# Side-chain changes in a minibinder against a MADF domain-containing protein

A tryptophan stood out in the binding site of the target, a MADF domain-containing protein from Neoptera, where it met both helices of a 68-residue minibinder. All structures and binding effects described here were computed, not measured.

Target sequence: MEWPNETIAGFLTLYEGEPSLWNSKNAEHKNKNDQHDAWLRIKQNLKGGTIPLQEIKKKRDSLMGTYRKLRSKVCQSIKSGSGADEIYKPDWPFYNVMAHGWRWQFDSQDIVRCAKQTESN

Starting binder: DELEELRKELPDIMFEIVFILYLINRILKAGPGSSAAKARLKELYSIKESAVNDYNETEARYNEAASQ

Predicted starting complex, target first:
Amino acid sequence: MEWPNETIAGFLTLYEGEPSLWNSKNAEHKNKNDQHDAWLRIKQNLKGGTIPLQEIKKKRDSLMGTYRKLRSKVCQSIKSGSGADEIYKPDWPFYNVMAHGWRWQFDSQDIVRCAKQTESN
Amino acid sequence: DELEELRKELPDIMFEIVFILYLINRILKAGPGSSAAKARLKELYSIKESAVNDYNETEARYNEAASQ
Repeated sequence: MEWPNETIAGFLTLYEGEPSLWNSKNAEHKNKNDQHDAWLRIKQNLKGGTIPLQEIKKKRDSLMGTYRKLRSKVCQSIKSGSGADEIYKPDWPFYNVMAHGWRWQFDSQDIVRCAKQTESN
Repeated sequence: DELEELRKELPDIMFEIVFILYLINRILKAGPGSSAAKARLKELYSIKESAVNDYNETEARYNEAASQ
């Protein structure tokens, strides 16, 4: 099921409120029951509980697919020797990188990882 | 079965990292002028660093297990 951007934003807001699902420093992060309960709360509060939980989880995986495609395009633009102004800037609102204004906030780990993994240096 | 568990963990940890970067990005776009926003950024960067370390460690364990 394709989701409107508003529904995706709603999911991400609910997900933020469940640190057991994403915060490795959260005490409940490795507890399967606490994580399952967090997913149930997300389901209950997303569009009034009308979306089946398995569809919500499939959408999460689909967001990762989109992210990987955009990250690959960003990595390719870095490898082409472009300056910061020529780095590919994904227009997807949930991608974490704007090449110009946030080059140092693109997280030097991701940039270094692209250079090391793909350039054989 | 360790290999299969590790293979399933890597995508989940990567989503955690991406989500943390999304949260950081949202604060930076809004302008992190308040002390609360600056404190939240510091916390999110620390959580991200922890998640990146978890990914690298899990990937190394996967590669070692796969080579046996």

Binder Glu16, Phe19, Ile20 and Leu23 on helix 1 surrounded this residue, target Trp22, together with Leu44 and Ile47 on helix 2. Helix 1 also lay against target Tyr15, Arg60 and Met64. Each step altered the best design so far, called the parent, and was compared with it. All changes refer to binder residues.

## Step 1: Pro11Asp + Phe19Gln + Leu21Gln

On helix 1, Phe19 rested against target Leu12, Tyr15, Glu16 and Trp22, while Pro11 and Leu21 had no steady partner. The changes seemed to hurt predicted binding severely, and no reliable pose emerged. A polar amide probably replaced the ring poorly, although that change was not isolated.

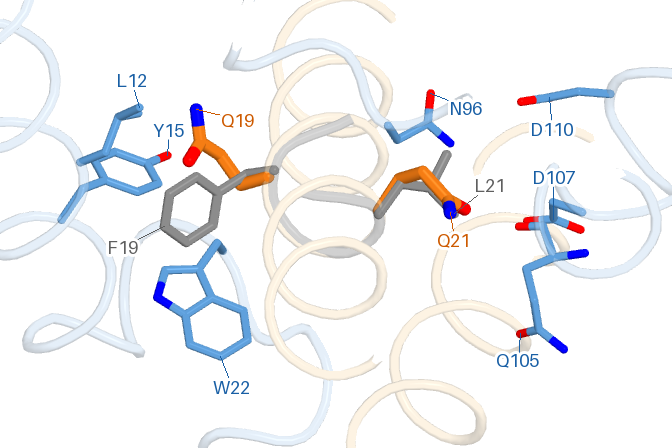
Phe19Gln and Leu21Gln laid onto the parent's pose, with old side chains gray, new ones orange and target residues, including Tyr15 and Trp22, blue. In every panel, a dashed line is a polar contact in that particular model; the text follows the consensus of the predictions, so the two can differ.

## Step 2: Leu23Met + Ile47Leu + Lys48Met

Leu23 touched target Glu16 and Trp22, Ile47 touched target Trp22 and Asn23, and Lys48 made no lasting contact. The variant was predicted to be strongly affinity-lowering. Its placement became uncertain, perhaps because even conservative replacements disturbed the fit around the tryptophan.

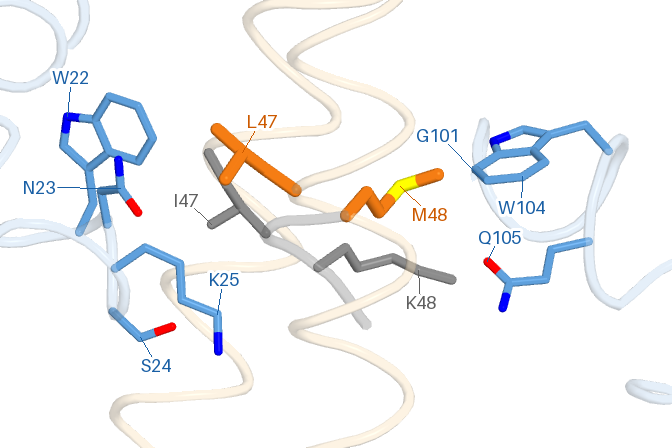
Ile47Leu and Lys48Met near target Trp22, Asn23 and Trp104.

## Step 3: Arg40Ile

Arg40, on helix 2, only grazed target Glu16 and Trp22. Isoleucine gave a far worse predicted binder, without a dependable pose. Such faint contacts did not explain so large a loss.

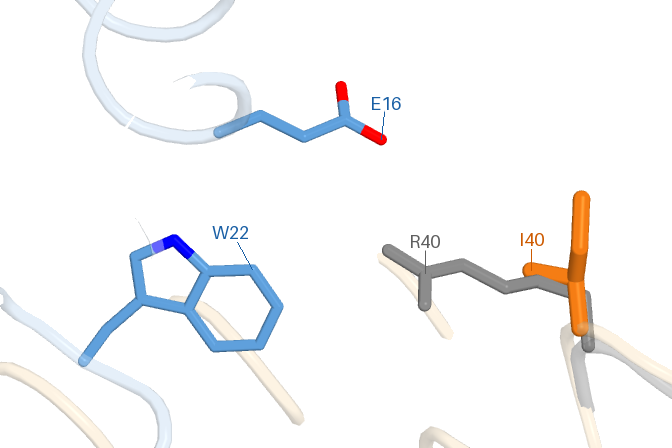
Arg40Ile laid onto the parent's pose beside target Glu16 and Trp22.

## Step 4: Met14Glu

Met14, on helix 1, lay against target Met64. The change seemed to help predicted binding and was carried forward. Glu14 kept that packing and added salt bridges to target Arg68 and Arg71, suggesting that its carboxylate suited this basic patch.

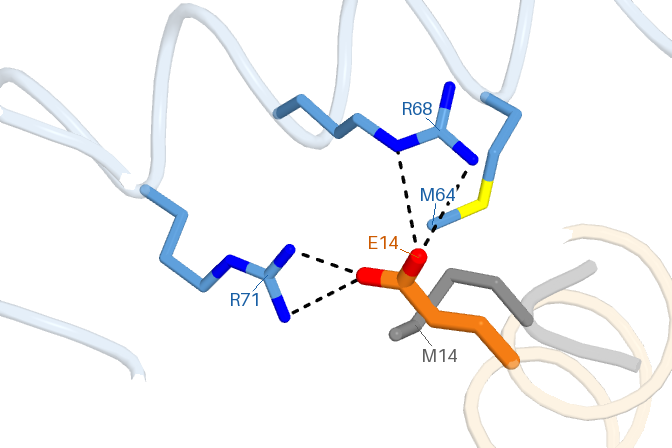
Met14Glu with target Met64, Arg68 and Arg71.

## Step 5: Ile20Leu + Leu23Phe + Asn25Ala

Ile20 and Leu23 both leaned on target Trp22, while Asn25 brushed target Met98. The combination was modelled as sharply affinity-lowering and could not be placed with confidence. Altered branching or added bulk may have crowded the tryptophan.

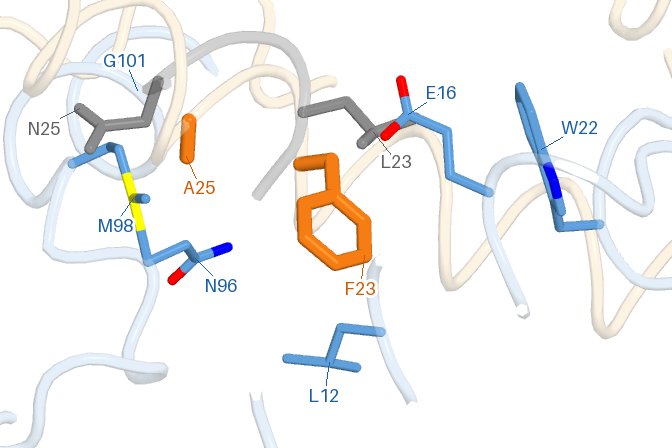
Leu23Phe and Asn25Ala laid onto the parent's pose near target Glu16, Trp22 and Met98.

## Step 6: Glu14Tyr + Ser50Tyr

Glu14 bridged target Arg68 and Arg71, and Ser50, on helix 2, hydrogen-bonded to target Ser24. The prediction was a worse binder. Tyr14 still touched target Met64 and Tyr50 lay on target Ser24 and Lys25, but the bridges and hydrogen bond vanished, and binder Val18 left target Met64. These losses probably outweighed new contacts with target Phe106 and Lys30.

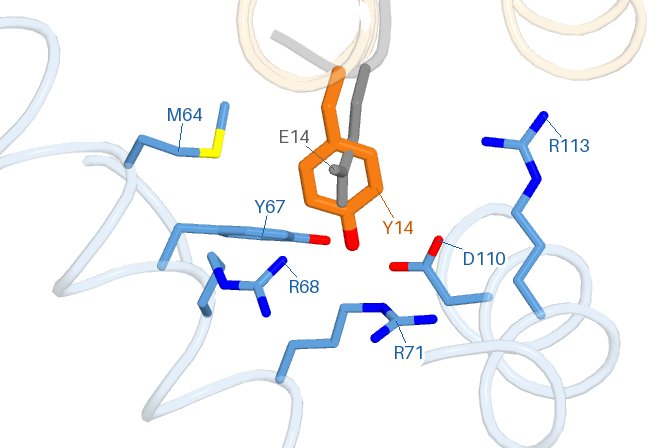
Glu14Tyr with target Met64, Arg68 and Arg71.

## Step 7: Glu16Arg + Leu23Asn + Ser46Gly

Binder Glu16 and Ser46 hydrogen-bonded to target His29 and Lys25 respectively, and Leu23 bordered target Trp22. The changes appeared to damage predicted binding badly, leaving no trustworthy pose. Charge reversal, lost hydrophobic surface and a helix-weakening glycine were all plausible causes.

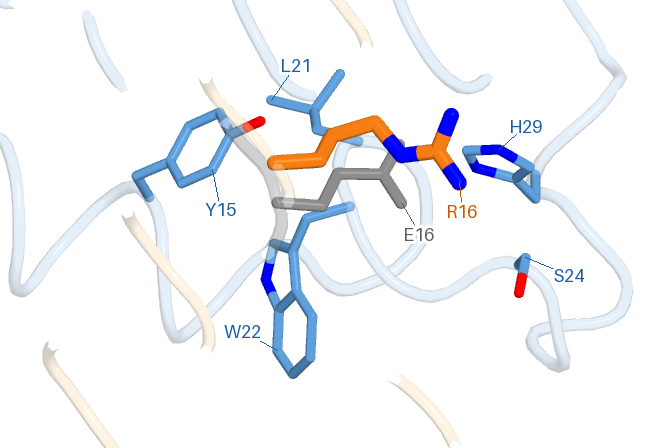
Glu16Arg near target Trp22, Ser24 and His29.

## Step 8: Glu14Ile + Glu16Met + Phe19Val

Glu14 paired with target Arg68 and Arg71, while binder Glu16 and Phe19 adjoined target Trp22. The variant was computed to be strongly affinity-lowering, and its position was unresolved. Removing the carboxylates and shrinking the ring to valine likely sacrificed both polar bonds and packing.

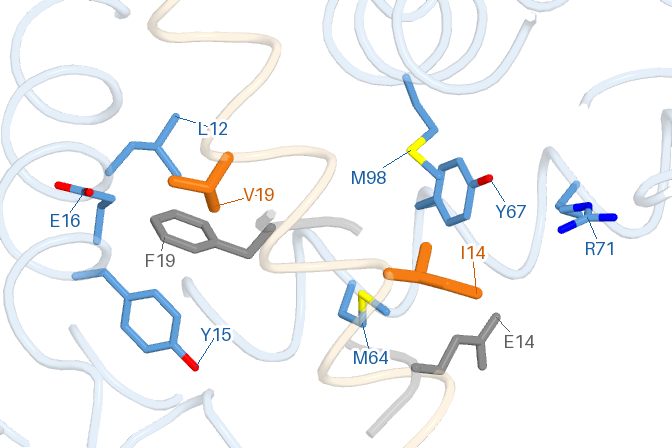
Phe19Val and Glu14Ile near target Leu12, Tyr15, Met64 and Arg71.

## Step 9: Leu23Asn + Tyr55Phe

Leu23 met target Glu16 and Trp22, and Tyr55, on helix 2, rested on target Arg113. A far worse binder was predicted, with no settled pose. Every variant replacing Leu23 had fared badly, which suggested a need for leucine, though other changes always accompanied it.

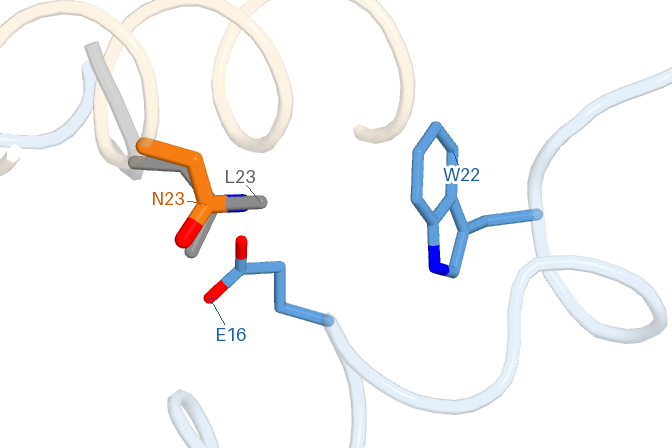
Leu23Asn beside target Glu16 and Trp22.

## Step 10: Pro11Phe + Leu21Gln

In this parent, Pro11 skimmed target Arg68, and Leu21 lightly touched target Asn96 and Met98. The pair seemed to improve predicted binding and was kept. Phe11 settled against target Asp61, Met64 and Arg68, Gln21 had no stable partner, and binder Tyr55 left target Arg113. The added aromatic packing, perhaps with a more regular helix, was the likelier cause, but neither change was tested alone.

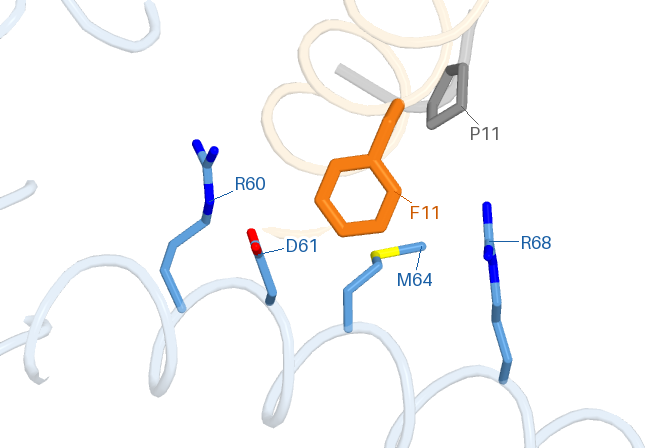
Pro11Phe with target Asp61, Met64 and Arg68.

## Step 11: Asp12Ser

Asp12, on helix 1, formed a salt bridge with target Arg60. The change was predicted to be affinity-lowering. Ser12 made no steady contact, and new packing between binder Tyr22 and target Met98 apparently did not repay the lost charge pair.

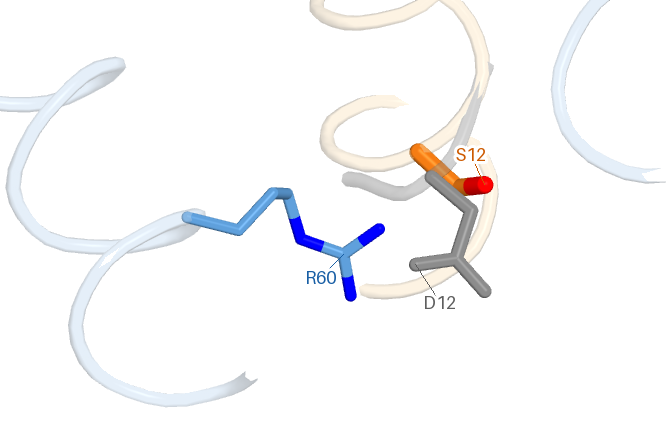
Asp12Ser beside target Arg60.

## Step 12: Phe15Met + Arg26Lys

On helix 1, Phe15 sat among target Tyr15, Arg60, Met64 and Phe94, and Arg26 paired with target Glu16. The result was a worse predicted binder. Lys26 preserved its salt bridge, but Met15 lost the aromatic neighbours, and the pose shifted, breaking polar links to target Arg60 and His29 and rearranging those to target Ser24. The missing ring seemed the more probable cause.

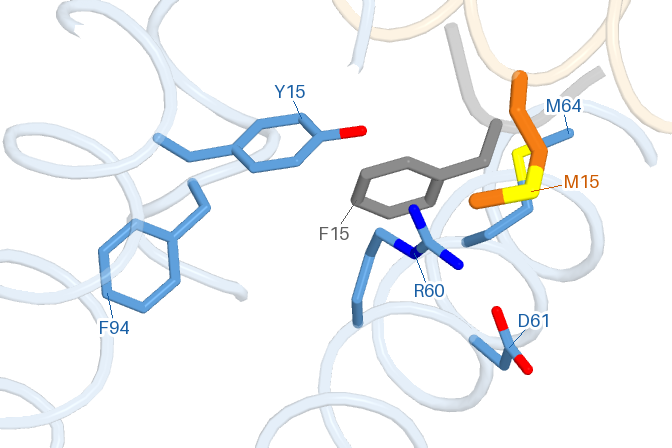
Phe15Met with target Tyr15, Arg60, Met64 and Phe94.

## Step 13: Phe19Trp + Asn25His

Phe19 nestled among target Leu12, Tyr15, Glu16 and Trp22, while Asn25 grazed the target loop from Asn96 to Met98. The changes seemed to hurt predicted binding greatly. Trp19 kept those neighbours and reached target Phe94, but His25 had no regular partner, and binder Glu16 switched from target His29 to Ser24, which binder Ser50 released. The larger ring may have strained the fit despite adding contact.

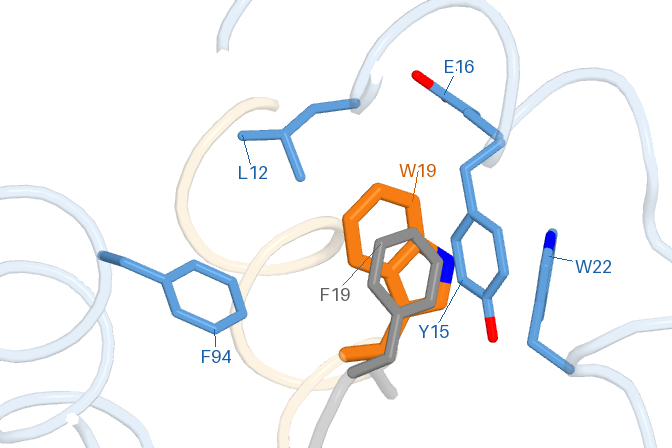
Phe19Trp with target Leu12, Tyr15, Trp22 and Phe94.

## Step 14: Asn25Ala

Asn25, on helix 1, made only glancing contact with that same loop. Essentially no change in binding was predicted, and the parent stayed. Ala25 rested on target Val97, and the amide appeared dispensable.

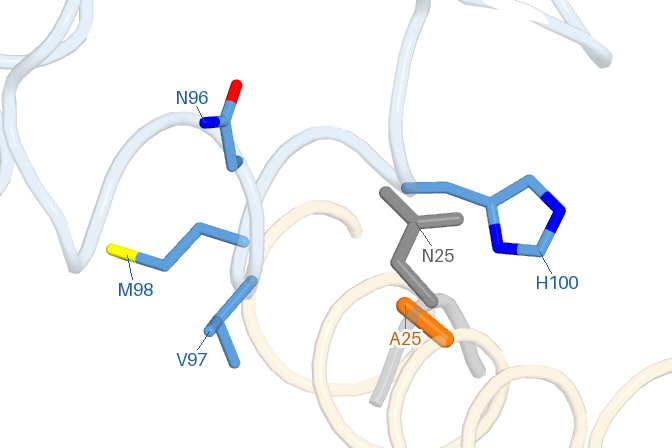
Asn25Ala near target Asn96, Val97 and Met98.

## Step 15: Lys8Arg + Arg26Lys + Val52Ile

Lys8 on helix 1 and Val52 on helix 2 lacked steady partners, whereas Arg26 bridged to target Glu16. The changes seemed to help predicted binding, and the variant became the parent. Arg8 formed a salt bridge with target Asp61, Lys26 maintained the existing one, and Ile52 brushed target Gln109. The new bridge, though not isolated, may have outweighed like charges now close together: binder Arg8 with target Arg60, and binder Asp12 with target Asp61.

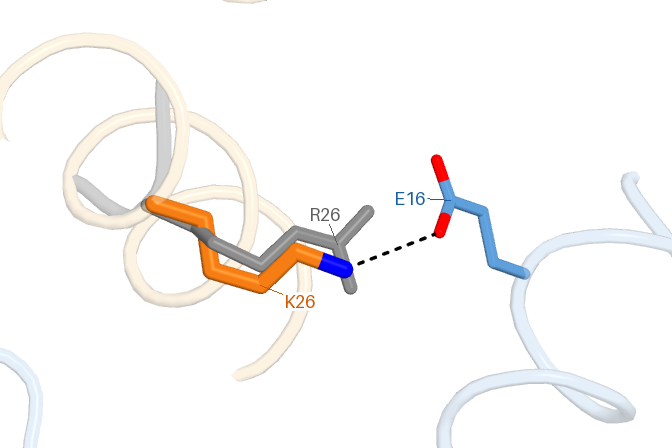
Arg26Lys beside target Glu16.

## Step 16: Asn56Asp

Asn56, on helix 2, had no persistent target contact. The change was modelled as affinity-preserving and was not retained. Asp56 likewise found no partner, which probably explained the tolerance.

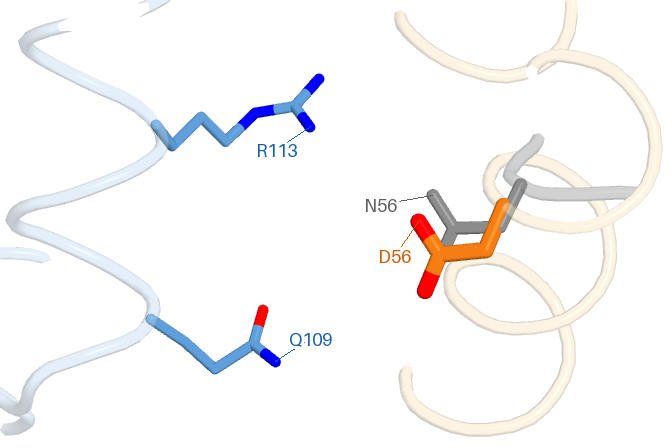
Asn56Asp with target Gln109 and Arg113.

## Step 17: Glu49Gln

Glu49, also on helix 2, did not steadily engage the target. Predicted binding was about the same, and the parent stood. Gln49 remained unengaged, and new helix 1 contacts with target Val97 and Met98 brought no evident benefit.

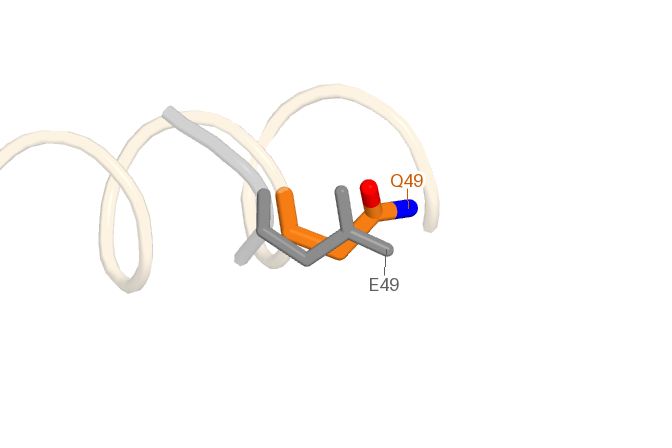
Glu49Gln, with no target residue near enough to be drawn.

## The resulting design and the target's preferences

The best design arose in step 15 and carried Lys8Arg + Pro11Phe + Met14Glu + Leu21Gln + Arg26Lys + Val52Ile. It was predicted to bind far better than the starting design, through a confidently modelled interface.

Final binder: DELEELRRELFDIEFEIVFIQYLINKILKAGPGSSAAKARLKELYSIKESAINDYNETEARYNEAASQ

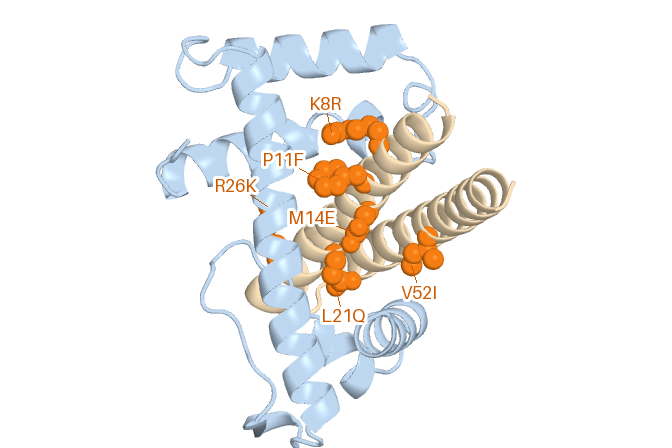
The final complex, with the target pale blue, the binder pale orange and side chains differing from the start as orange spheres.

The predictions favored a closely fitted hydrophobic core: binder Phe15 against target Tyr15 and Met64, and binder Phe19, Ile20, Leu23 and Ile47 around target Trp22. They also favored designs with a ring at binder position 11. Around this core they preferred complementary charges, with acids at binder position 12 for target Arg60 and at 14 for target Arg68 and Arg71, both supported by single changes. The best design also placed basic residues at 8 and 26, facing target Asp61 and Glu16.

Binder positions 25, 49 and 56 tolerated the single changes tried. The predictions argued against replacing binder Arg40 with isoleucine, removing the paired acids or, on the evidence of combined changes, disturbing the hydrogen bonds of binder Glu16, Ser46 and Ser50 and making the core side chains larger, smaller or more polar.